# A Minibinder on a Cystatin Domain, Residue by Residue

The target is a cystatin domain-containing protein from Agamidae, and the chain shown may be only one domain of it. Many cystatins inhibit cysteine proteases.

Target sequence: MFFGGMVIILGSSLLLCDGTRDLAGRNRQVSNAMFKPGAPIPVKINDPGVQRAARFGVYKYNNMSNDIFLFKVSHVIKATVQVVRGMKYKVDVDIGRTVCRKRMHPDLDRCDFQKNKTLKQSFQCDFEVWLIPWLHEVHVPVCICQ

The binder is a helical protein of 83 residues.

Starting binder sequence: MSEREELIELLREFAPGYSESLIERIAEELTEFMGESILIILLKEALANPERKERMKSKMAEYKEDEYLEEAVDLFMELLLEQ

Here is the predicted structure of the unmutated complex.
């Protein structure tokens, strides 16, 4: 087992978030003789799928967070989309702490950002969000913030 | 030509016999999930594959009545995105 190797980089906590990352890659094993997996396509930050993906990503963050206040998307930095039995969005976003308390279950879209210097906090996050619209399913396999 | 007009023309290639109003409603529903530019890219890729185009046309043929709007949208999304 290597600590300086690639094994630890696969991060067990990220793989466990959705329980869908068994490293099988079976959805990626489409034969390249007849089909190729969809290539990542750059997407405008105002694309409705990008906005939806960023929203689901921050919901996942809030669900895992122990913070008293909710975070919301401040700015989408960049995004790509990939066709993989649905749409897999990879979004790079800034999120910021709001004035809304998590326990109140507020409408996040109506929450203002914190302005109090001691309460302000922001993170840059990478979200991967897999949407399967015809099954009405959403998965967030990657939610990494720093 | 606008991206909406181009999207509608591409959708017609997979949905022969659909009314113009149904095509327009399908386009509106699809753009709720992704932007017109991305839809155009995906539809052009599907159109460039004759076997895929014919398969999609065949499956869509059953849903050309207005009462099937939701089923048509779901099937279109599935066929376009199942790759």
């Amino acid at each position: 087992m290597f600590f300086g190797g690639m094994v630890i980089i696969l991060g067990s906590s990220l793989l466990l978030c959705d329980g869908t990352r068994d490293l099988a890659g079976r959805n990626r094993q489409v034969s390249n003789a007849m089909f190729k997996p969809g290539a990542p396509i750059p997407v405008k930050i105002n694309d409705p799928g990008v906005q939806r993906a960023a929203r689901f990503g921050v919901y996942k963050y809030n669900n895992m967070s122990n913070d008293i206040f909710l975070f919301k998307v401040s700015h989408v930095i960049k995004a790509t989309v990939q066709v993989v039995r649905g749409m897999k969005y990879k979004v790079d976003v800034d999120i910021g702490r709001t004035v809304c308390r998590k326990r109140m279950h507020p409408d996040l879209d109506r929450c203002d950002f914190q302005k109090n210097k001691t309460l302000k906090q922001s993170f840059q996050c990478d979200f991967e969000v897999w949407l399967i619209p015809w099954l009405h399913e959403v998965h967030v396999p990657v939610c990494i913030c720093q | 030509m606008s991206e909406r007009e181009e999207l509608i023309e591409l959708l017609r290639e997979f949905a022969p016999g659909y009314s113009e109003s149904l095509i327009e409603r399908i386009a509106e529903e699809l753009t709720e999930f992704m932007g017109e530019s991305i839809l155009i890219i995906l539809l052009k890729e599907a159109l460039a594959n004759p076997e895929r185009k014919e398969r999609m046309k065949s499956k869509m043929a059953e849903y050309k009545e207005d009462e099937y709007l939701e089923e048509a949208v779901d099937l279109f999304m599935e066929l376009l995105l199942e790759q």

The starting design meets the target through three stretches. At the end of helix 2 and in the loop after it, the backbone of binder Glu32 hydrogen-bonds to target Arg52, Phe33 lies against Pro133, Met34 covers Met87, and the backbone of Gly35 hydrogen-bonds to Asp47. Helix 3 adds a greasy strip: binder Ile38 against target Val43 and Val81, binder Ile41 against target Ile41, and Leu42 against Val83. Helix 5 brings Met77 to Pro133, and Asp74 and Glu78 to Trp134. Its Leu81 is the busiest residue, touching Val83, Gly86, Met87, Pro133 and Trp134, with backbone hydrogen bonds to Arg85 and Gly86.

Both the structures and the verdicts below come from computation; a model's view of the interface, not a laboratory measurement, decides how each mutant fares. Each mutant is compared with the parent sequence, meaning the best design so far.

## 1. Glutamate 32 to asparagine

Glu32 sits near the end of binder helix 2. Its recorded contact is made by its backbone, which hydrogen-bonds to target Arg52. The swap removes a negative charge and shortens the side chain.

Predicted binding is unchanged, and the parent sequence keeps Glu32. Asn32 makes the same backbone hydrogen bond to Arg52. The likely reason is that the contact here belongs to the backbone, so the side chain has little influence.

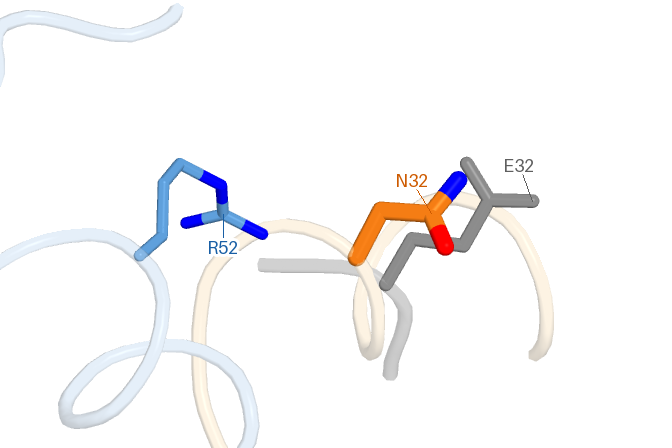
Glutamate 32 to asparagine, with the old side chain in gray, the new one in orange and target Arg52 in blue. Throughout, dashed lines are the polar contacts of just the one model drawn; the text follows the consensus of the predictions, so the two can differ.

## 2. Glutamate 82 to aspartate

Glu82 lies in the binder's C-terminal tail, just past helix 5, where it has only a slight contact with target Arg85. The swap keeps the acid but shortens its side chain.

The modelled interface improves, and Asp82 enters the parent sequence. The new residue rests against Trp134, beside the patch already covered by Leu81. The shorter acid probably fits this spot better, since charge is the same in both versions.

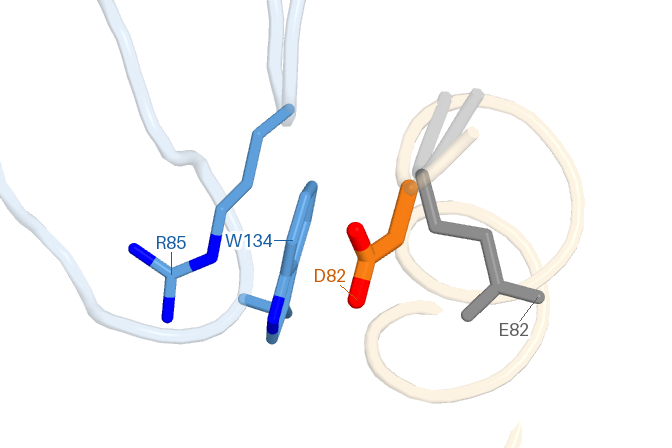
Glutamate 82 to aspartate, shown with target Arg85 and Trp134.

## 3. Glutamate 3 to tyrosine

Glu3 is at the start of binder helix 1 and has no steady contact with the target. Tyrosine replaces its charge with a large aromatic ring.

Predicted affinity decreases, so Glu3 stays. Tyr3 finds no steady partner either, while Ile38, far along the chain, loses its contact with target Val81. Whether that loss matters is unclear, and the contacts do not really explain the result.

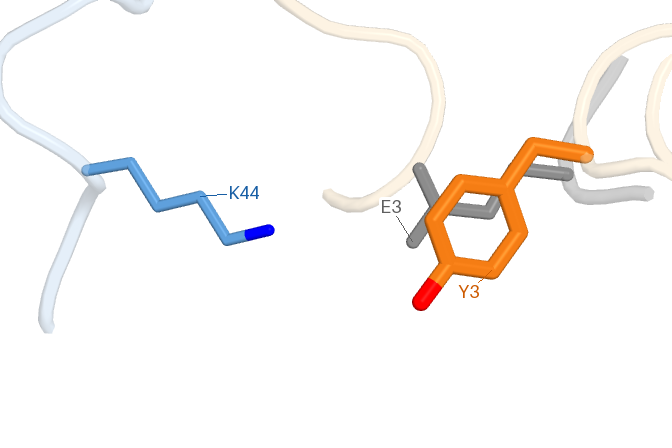
Glutamate 3 to tyrosine, shown with target Lys44.

## 4. Serine 37 to aspartate

Ser37 opens binder helix 3 and makes only a marginal contact with target Lys44. Aspartate puts a negative charge there, near a positive lysine but also near the target's own Asp47.

Predicted binding is improved, and the parent sequence now carries Asp37. The new side chain forms a salt bridge with Lys44, though it also sits close to the like charge of Asp47. Attraction to the lysine probably outweighs that repulsion. Ile38 again loses Val81 but keeps Val43, so losing the Val81 contact need not accompany a poorer result.

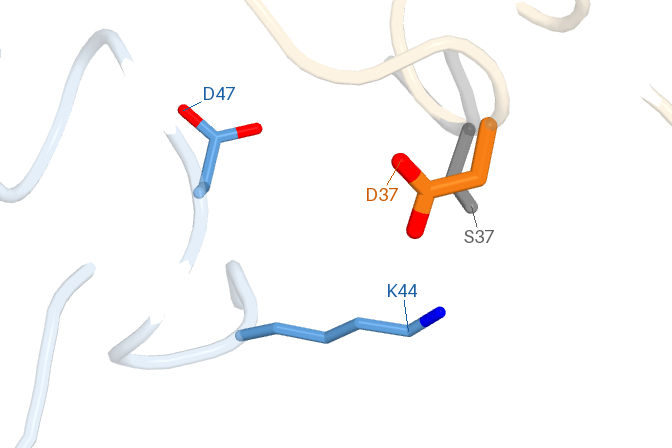
Serine 37 to aspartate, shown with target Lys44 and Asp47.

## 5. Isoleucine 38 to lysine

Ile38 follows directly in helix 3 and packs against target Val43. The swap exchanges a branched, greasy side chain for a long, positively charged one.

The modelled interface deteriorates sharply, and Ile38 is retained. The model offers no dependable placement for this mutant, so its contacts cannot be read. A plausible cause is the charge, which is poorly suited to a spot where the parent makes a hydrophobic contact.

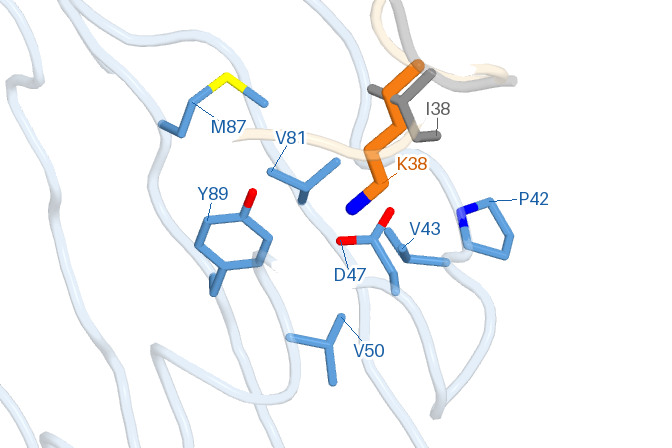
Isoleucine 38 to lysine, laid onto the earlier design's pose, with target Pro42, Val43, Asp47, Val50, Val81, Met87 and Tyr89.

## 6. Aspartate 82 to glutamate

This swap restores the original residue in the C-terminal tail, now alongside Asp37. In the parent sequence, Asp82 rests against target Trp134.

Predicted affinity decreases, and Asp82 remains. Glu82 gives up the tryptophan and returns to a faint contact with Arg85. As both residues are acidic, the extra length of glutamate is the likely problem.

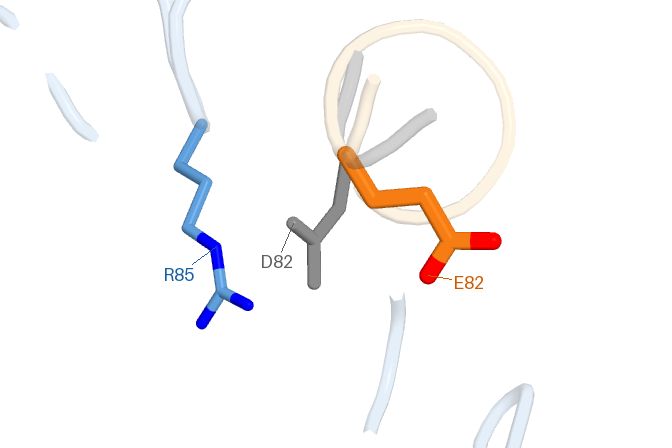
Aspartate 82 to glutamate, with the old binder laid onto the new pose and target Arg85 drawn.

## 7. Methionine 77 to leucine

Met77 lies on the target-facing side of binder helix 5, where it touches Pro133 and Trp134. Leucine is also hydrophobic, but shorter and branched.

The mutant comes out ahead: predicted binding is improved, and Leu77 joins the parent sequence. Leu77 is seen against Pro133, without the tryptophan contact. A shorter contact list does not account for a gain, so the most that can be said is that this greasy patch accepts leucine well.

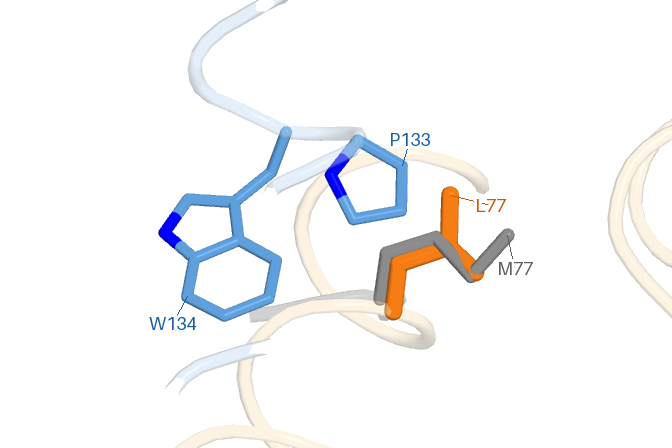
Methionine 77 to leucine, shown with target Pro133 and Trp134.

## 8. Aspartate 82 to glutamate, with leucine 77 in place

The same tail swap is made again, this time on a parent sequence containing Leu77. Asp82 still lies against target Trp134 beforehand.

Here the modelled interface deteriorates severely, and Asp82 stays. Glu82 has only a weak touch on Arg85, and the whole pose shifts. Phe33 loses a backbone hydrogen bond to Tyr89, and Leu77 loses Pro133. The longer acid again seems to fit poorly, but why the damage is greater on this parent is not clear from the contacts.

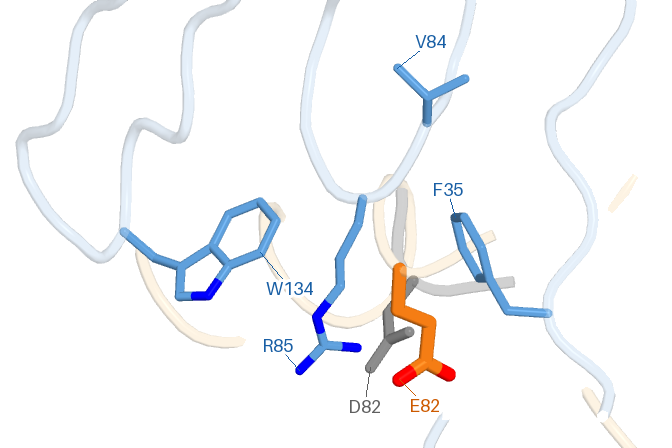
Aspartate 82 to glutamate in the leucine 77 background, shown with target Phe35, Val84, Arg85 and Trp134.

## 9. Glycine 35 to serine

Gly35 sits in the loop between binder helices 2 and 3, and its backbone hydrogen-bonds to target Asp47. Serine adds a small polar side chain.

Predicted affinity decreases, and the glycine is kept. Yet Ser35 retains the backbone hydrogen bond, adds another hydrogen bond to Asp47 and packs against it. More contacts do not mean a better prediction here; perhaps even a small side chain takes up room that glycine leaves free.

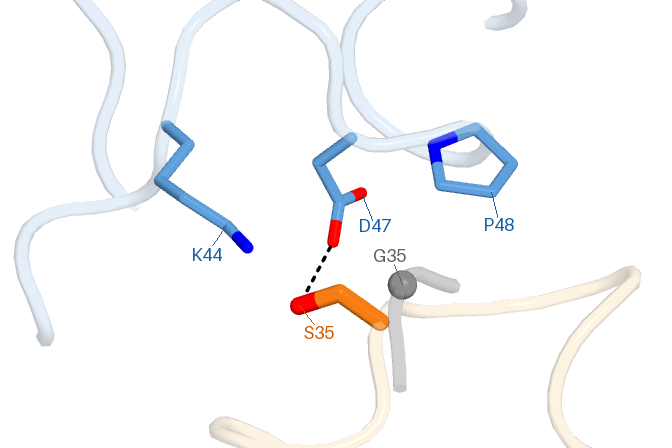
Glycine 35 to serine, shown with target Lys44, Asp47 and Pro48.

## 10. Methionine 34 to lysine

Met34, the loop residue just before Gly35, packs against target Met87. Lysine has a similar reach but ends in a positive charge.

Predicted binding is greatly reduced, and Met34 stays in the parent sequence. No trustworthy pose emerges, which leaves the new contacts unknown. The likely fault is placing a charge where two methionines met, side chain to side chain.

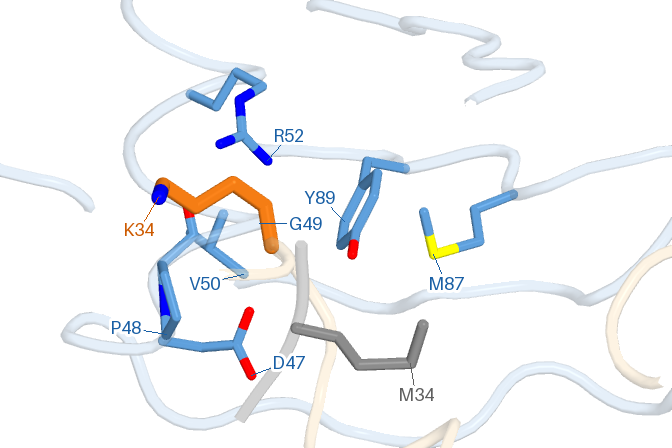
Methionine 34 to lysine, laid onto the earlier design's pose, with target Asp47, Pro48, Gly49, Val50, Arg52, Met87 and Tyr89.

## 11. Glutamate 3 to aspartate

Back at the start of helix 1, Glu3 still has no steady target contact. This swap keeps the negative charge and trims the side chain.

Predicted binding is unchanged, so the parent sequence is not altered. Asp3 makes no steady contact either. Leu77 no longer registers against Pro133, but the verdict does not move with it. A small, like-charged change away from the listed contacts would be expected to matter little.

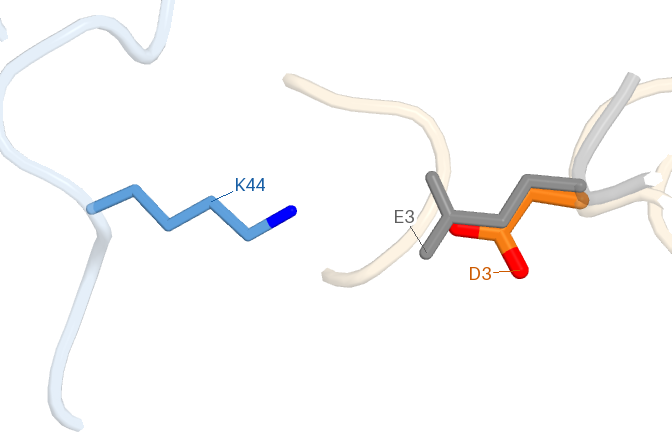
Glutamate 3 to aspartate, shown with target Lys44.

## 12. Glycine 35 to lysine

Gly35 is tested again, with its backbone hydrogen bond to target Asp47 as the contact at stake. Lysine brings a long side chain and a positive charge close to that aspartate.

The modelled interface deteriorates badly, and Gly35 remains. The model cannot settle on a pose, so no salt bridge to Asp47 can be claimed. Together with the serine mutant, this suggests that side-chain bulk is unwelcome here, and that an opposite charge nearby does not make up for it.

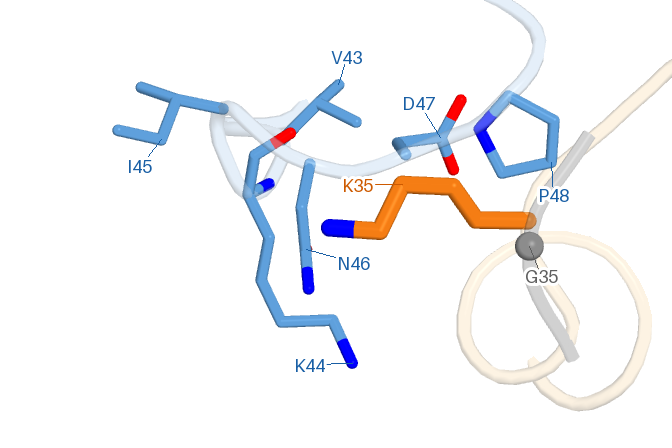
Glycine 35 to lysine, laid onto the earlier design's pose, with target Val43, Lys44, Ile45, Asn46, Asp47 and Pro48.

## 13. Aspartate 82 to tyrosine

Asp82 packs against target Trp134 in the parent sequence. Tyrosine offers an aromatic ring to that tryptophan but gives up the negative charge.

Predicted binding is reduced, and Asp82 holds its place. Tyr82 does lie against both Arg85 and Trp134, so lack of contact is not the explanation. Losing an acid near a positive arginine may be the cost; the glutamate mutants suggest that the acid must also be short.

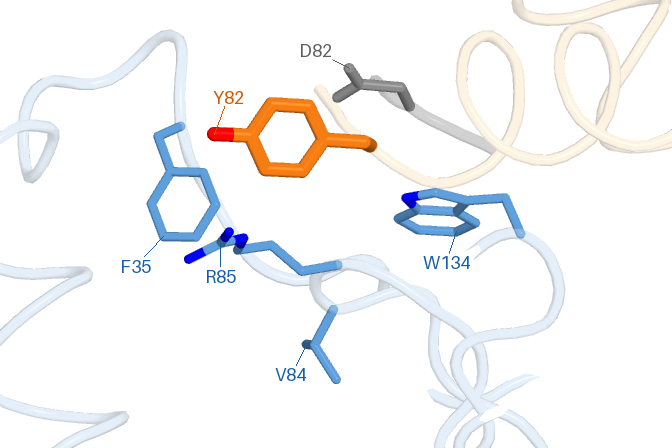
Aspartate 82 to tyrosine, shown with target Phe35, Val84, Arg85 and Trp134.

## 14. Methionine 34 to asparagine

Met34 again starts out packed against target Met87. Asparagine is uncharged, but it is shorter and polar.

Predicted affinity falls heavily, and the methionine is kept. As with lysine, there is no reliable pose to interpret. Since a charged and a neutral replacement both fail in the model, polarity is the likely common problem.

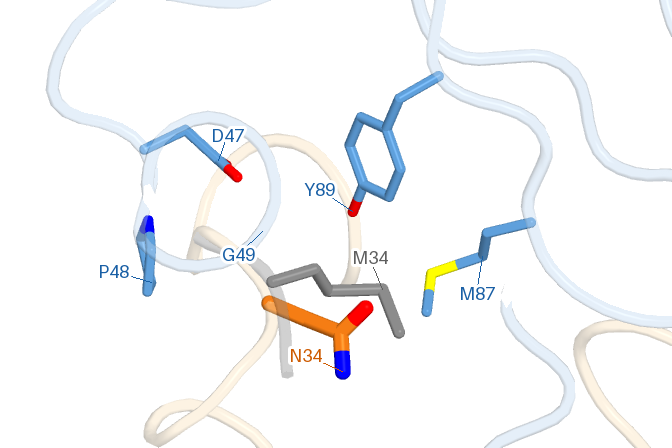
Methionine 34 to asparagine, laid onto the earlier design's pose, with target Asp47, Pro48, Gly49, Met87 and Tyr89.

## 15. Phenylalanine 33 to glutamate

Phe33, at the end of binder helix 2, packs against target Pro133, while its backbone hydrogen-bonds to Tyr89. The swap trades a large aromatic ring for a negative charge.

The modelled interface improves, and Glu33 enters the parent sequence. Both earlier contacts give way to a salt bridge with Arg52 and a backbone hydrogen bond to the same residue. Pairing opposite charges probably repays the lost hydrophobic contact.

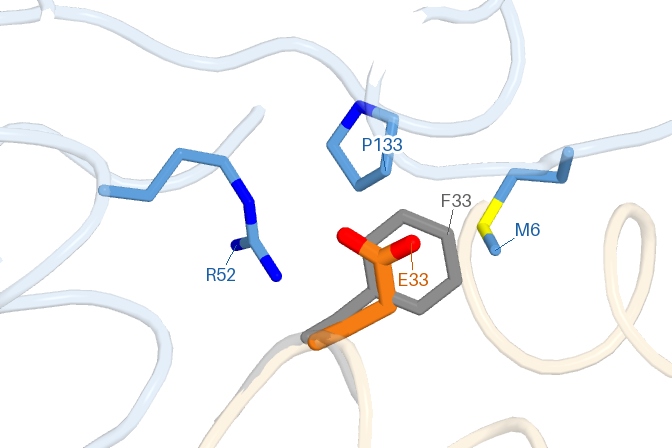
Phenylalanine 33 to glutamate, with the old binder laid onto the new pose and target Met6, Arg52 and Pro133 drawn.

## 16. Glutamine 83 to isoleucine

Gln83 is the binder's last residue and packs against target Val83. Isoleucine is greasier and would seem a natural partner for valine.

Predicted binding is reduced, so Gln83 stays. Ile83 still packs against Val83, and the contacts offer no explanation for the drop.

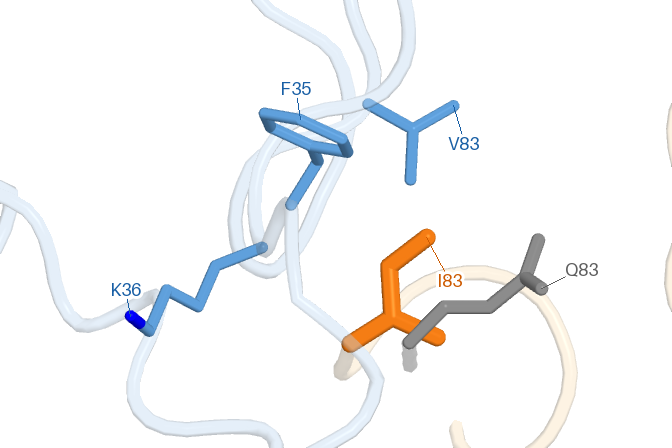
Glutamine 83 to isoleucine, shown with target Phe35, Lys36 and Val83.

## The final design

The overall best is the parent sequence as it stands after phenylalanine 33 to glutamate. It carries four swaps: Glu33, Asp37, Leu77 and Asp82. Its predicted binding is far better than that of the starting design, and its modelled interface is confident. In this pose Asp82 forms a salt bridge with target Arg85 as well as touching Trp134, and Leu77 reaches both Pro133 and Trp134.

Final binder sequence: MSEREELIELLREFAPGYSESLIERIAEELTEEMGEDILIILLKEALANPERKERMKSKMAEYKEDEYLEEAVDLFLELLLDQ

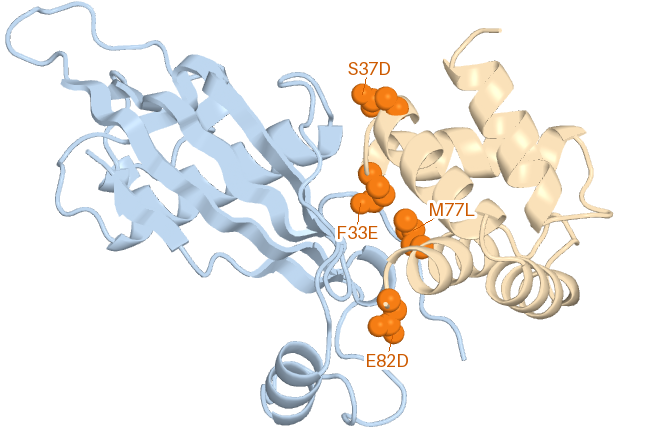
The whole final complex, with the target in pale blue, the binder in pale orange and the side chains that differ from the start as orange spheres.

## What this target wants from a binder

The predictions favor a hydrophobic core edged with well-placed acids. In the core, binder Met34 should stay greasy to meet target Met87, and Ile38 should stay greasy against Val43. Leu42 and Leu81 cover Val83 and its surroundings, but they are untested here. At position 77, leucine is preferred to methionine against Pro133 and Trp134.

Around that core, the target's positive residues reward negative partners: Glu33 for Arg52, Asp37 for Lys44 and Asp82 for Arg85. Length matters as well as charge, at least at position 82, where aspartate is favored over glutamate on every parent tried. Tyrosine there also loses out, despite touching the tryptophan.

Position 35 is best left as glycine, because serine lowers the prediction and lysine lowers it much further. Position 32 tolerates asparagine as well as glutamate, in keeping with a contact made by the backbone. Position 3 accepts aspartate but not tyrosine, although neither has a steady contact, and glutamine is preferred to isoleucine at position 83 for reasons that remain open.

What to avoid, then, is a polar or charged side chain at Met34, lysine at Ile38, and any added side chain at Gly35. Contact counts also deserve caution: Ser35 and Tyr82 both gain contacts and still fare worse, while Leu77 shows fewer when introduced and fares better.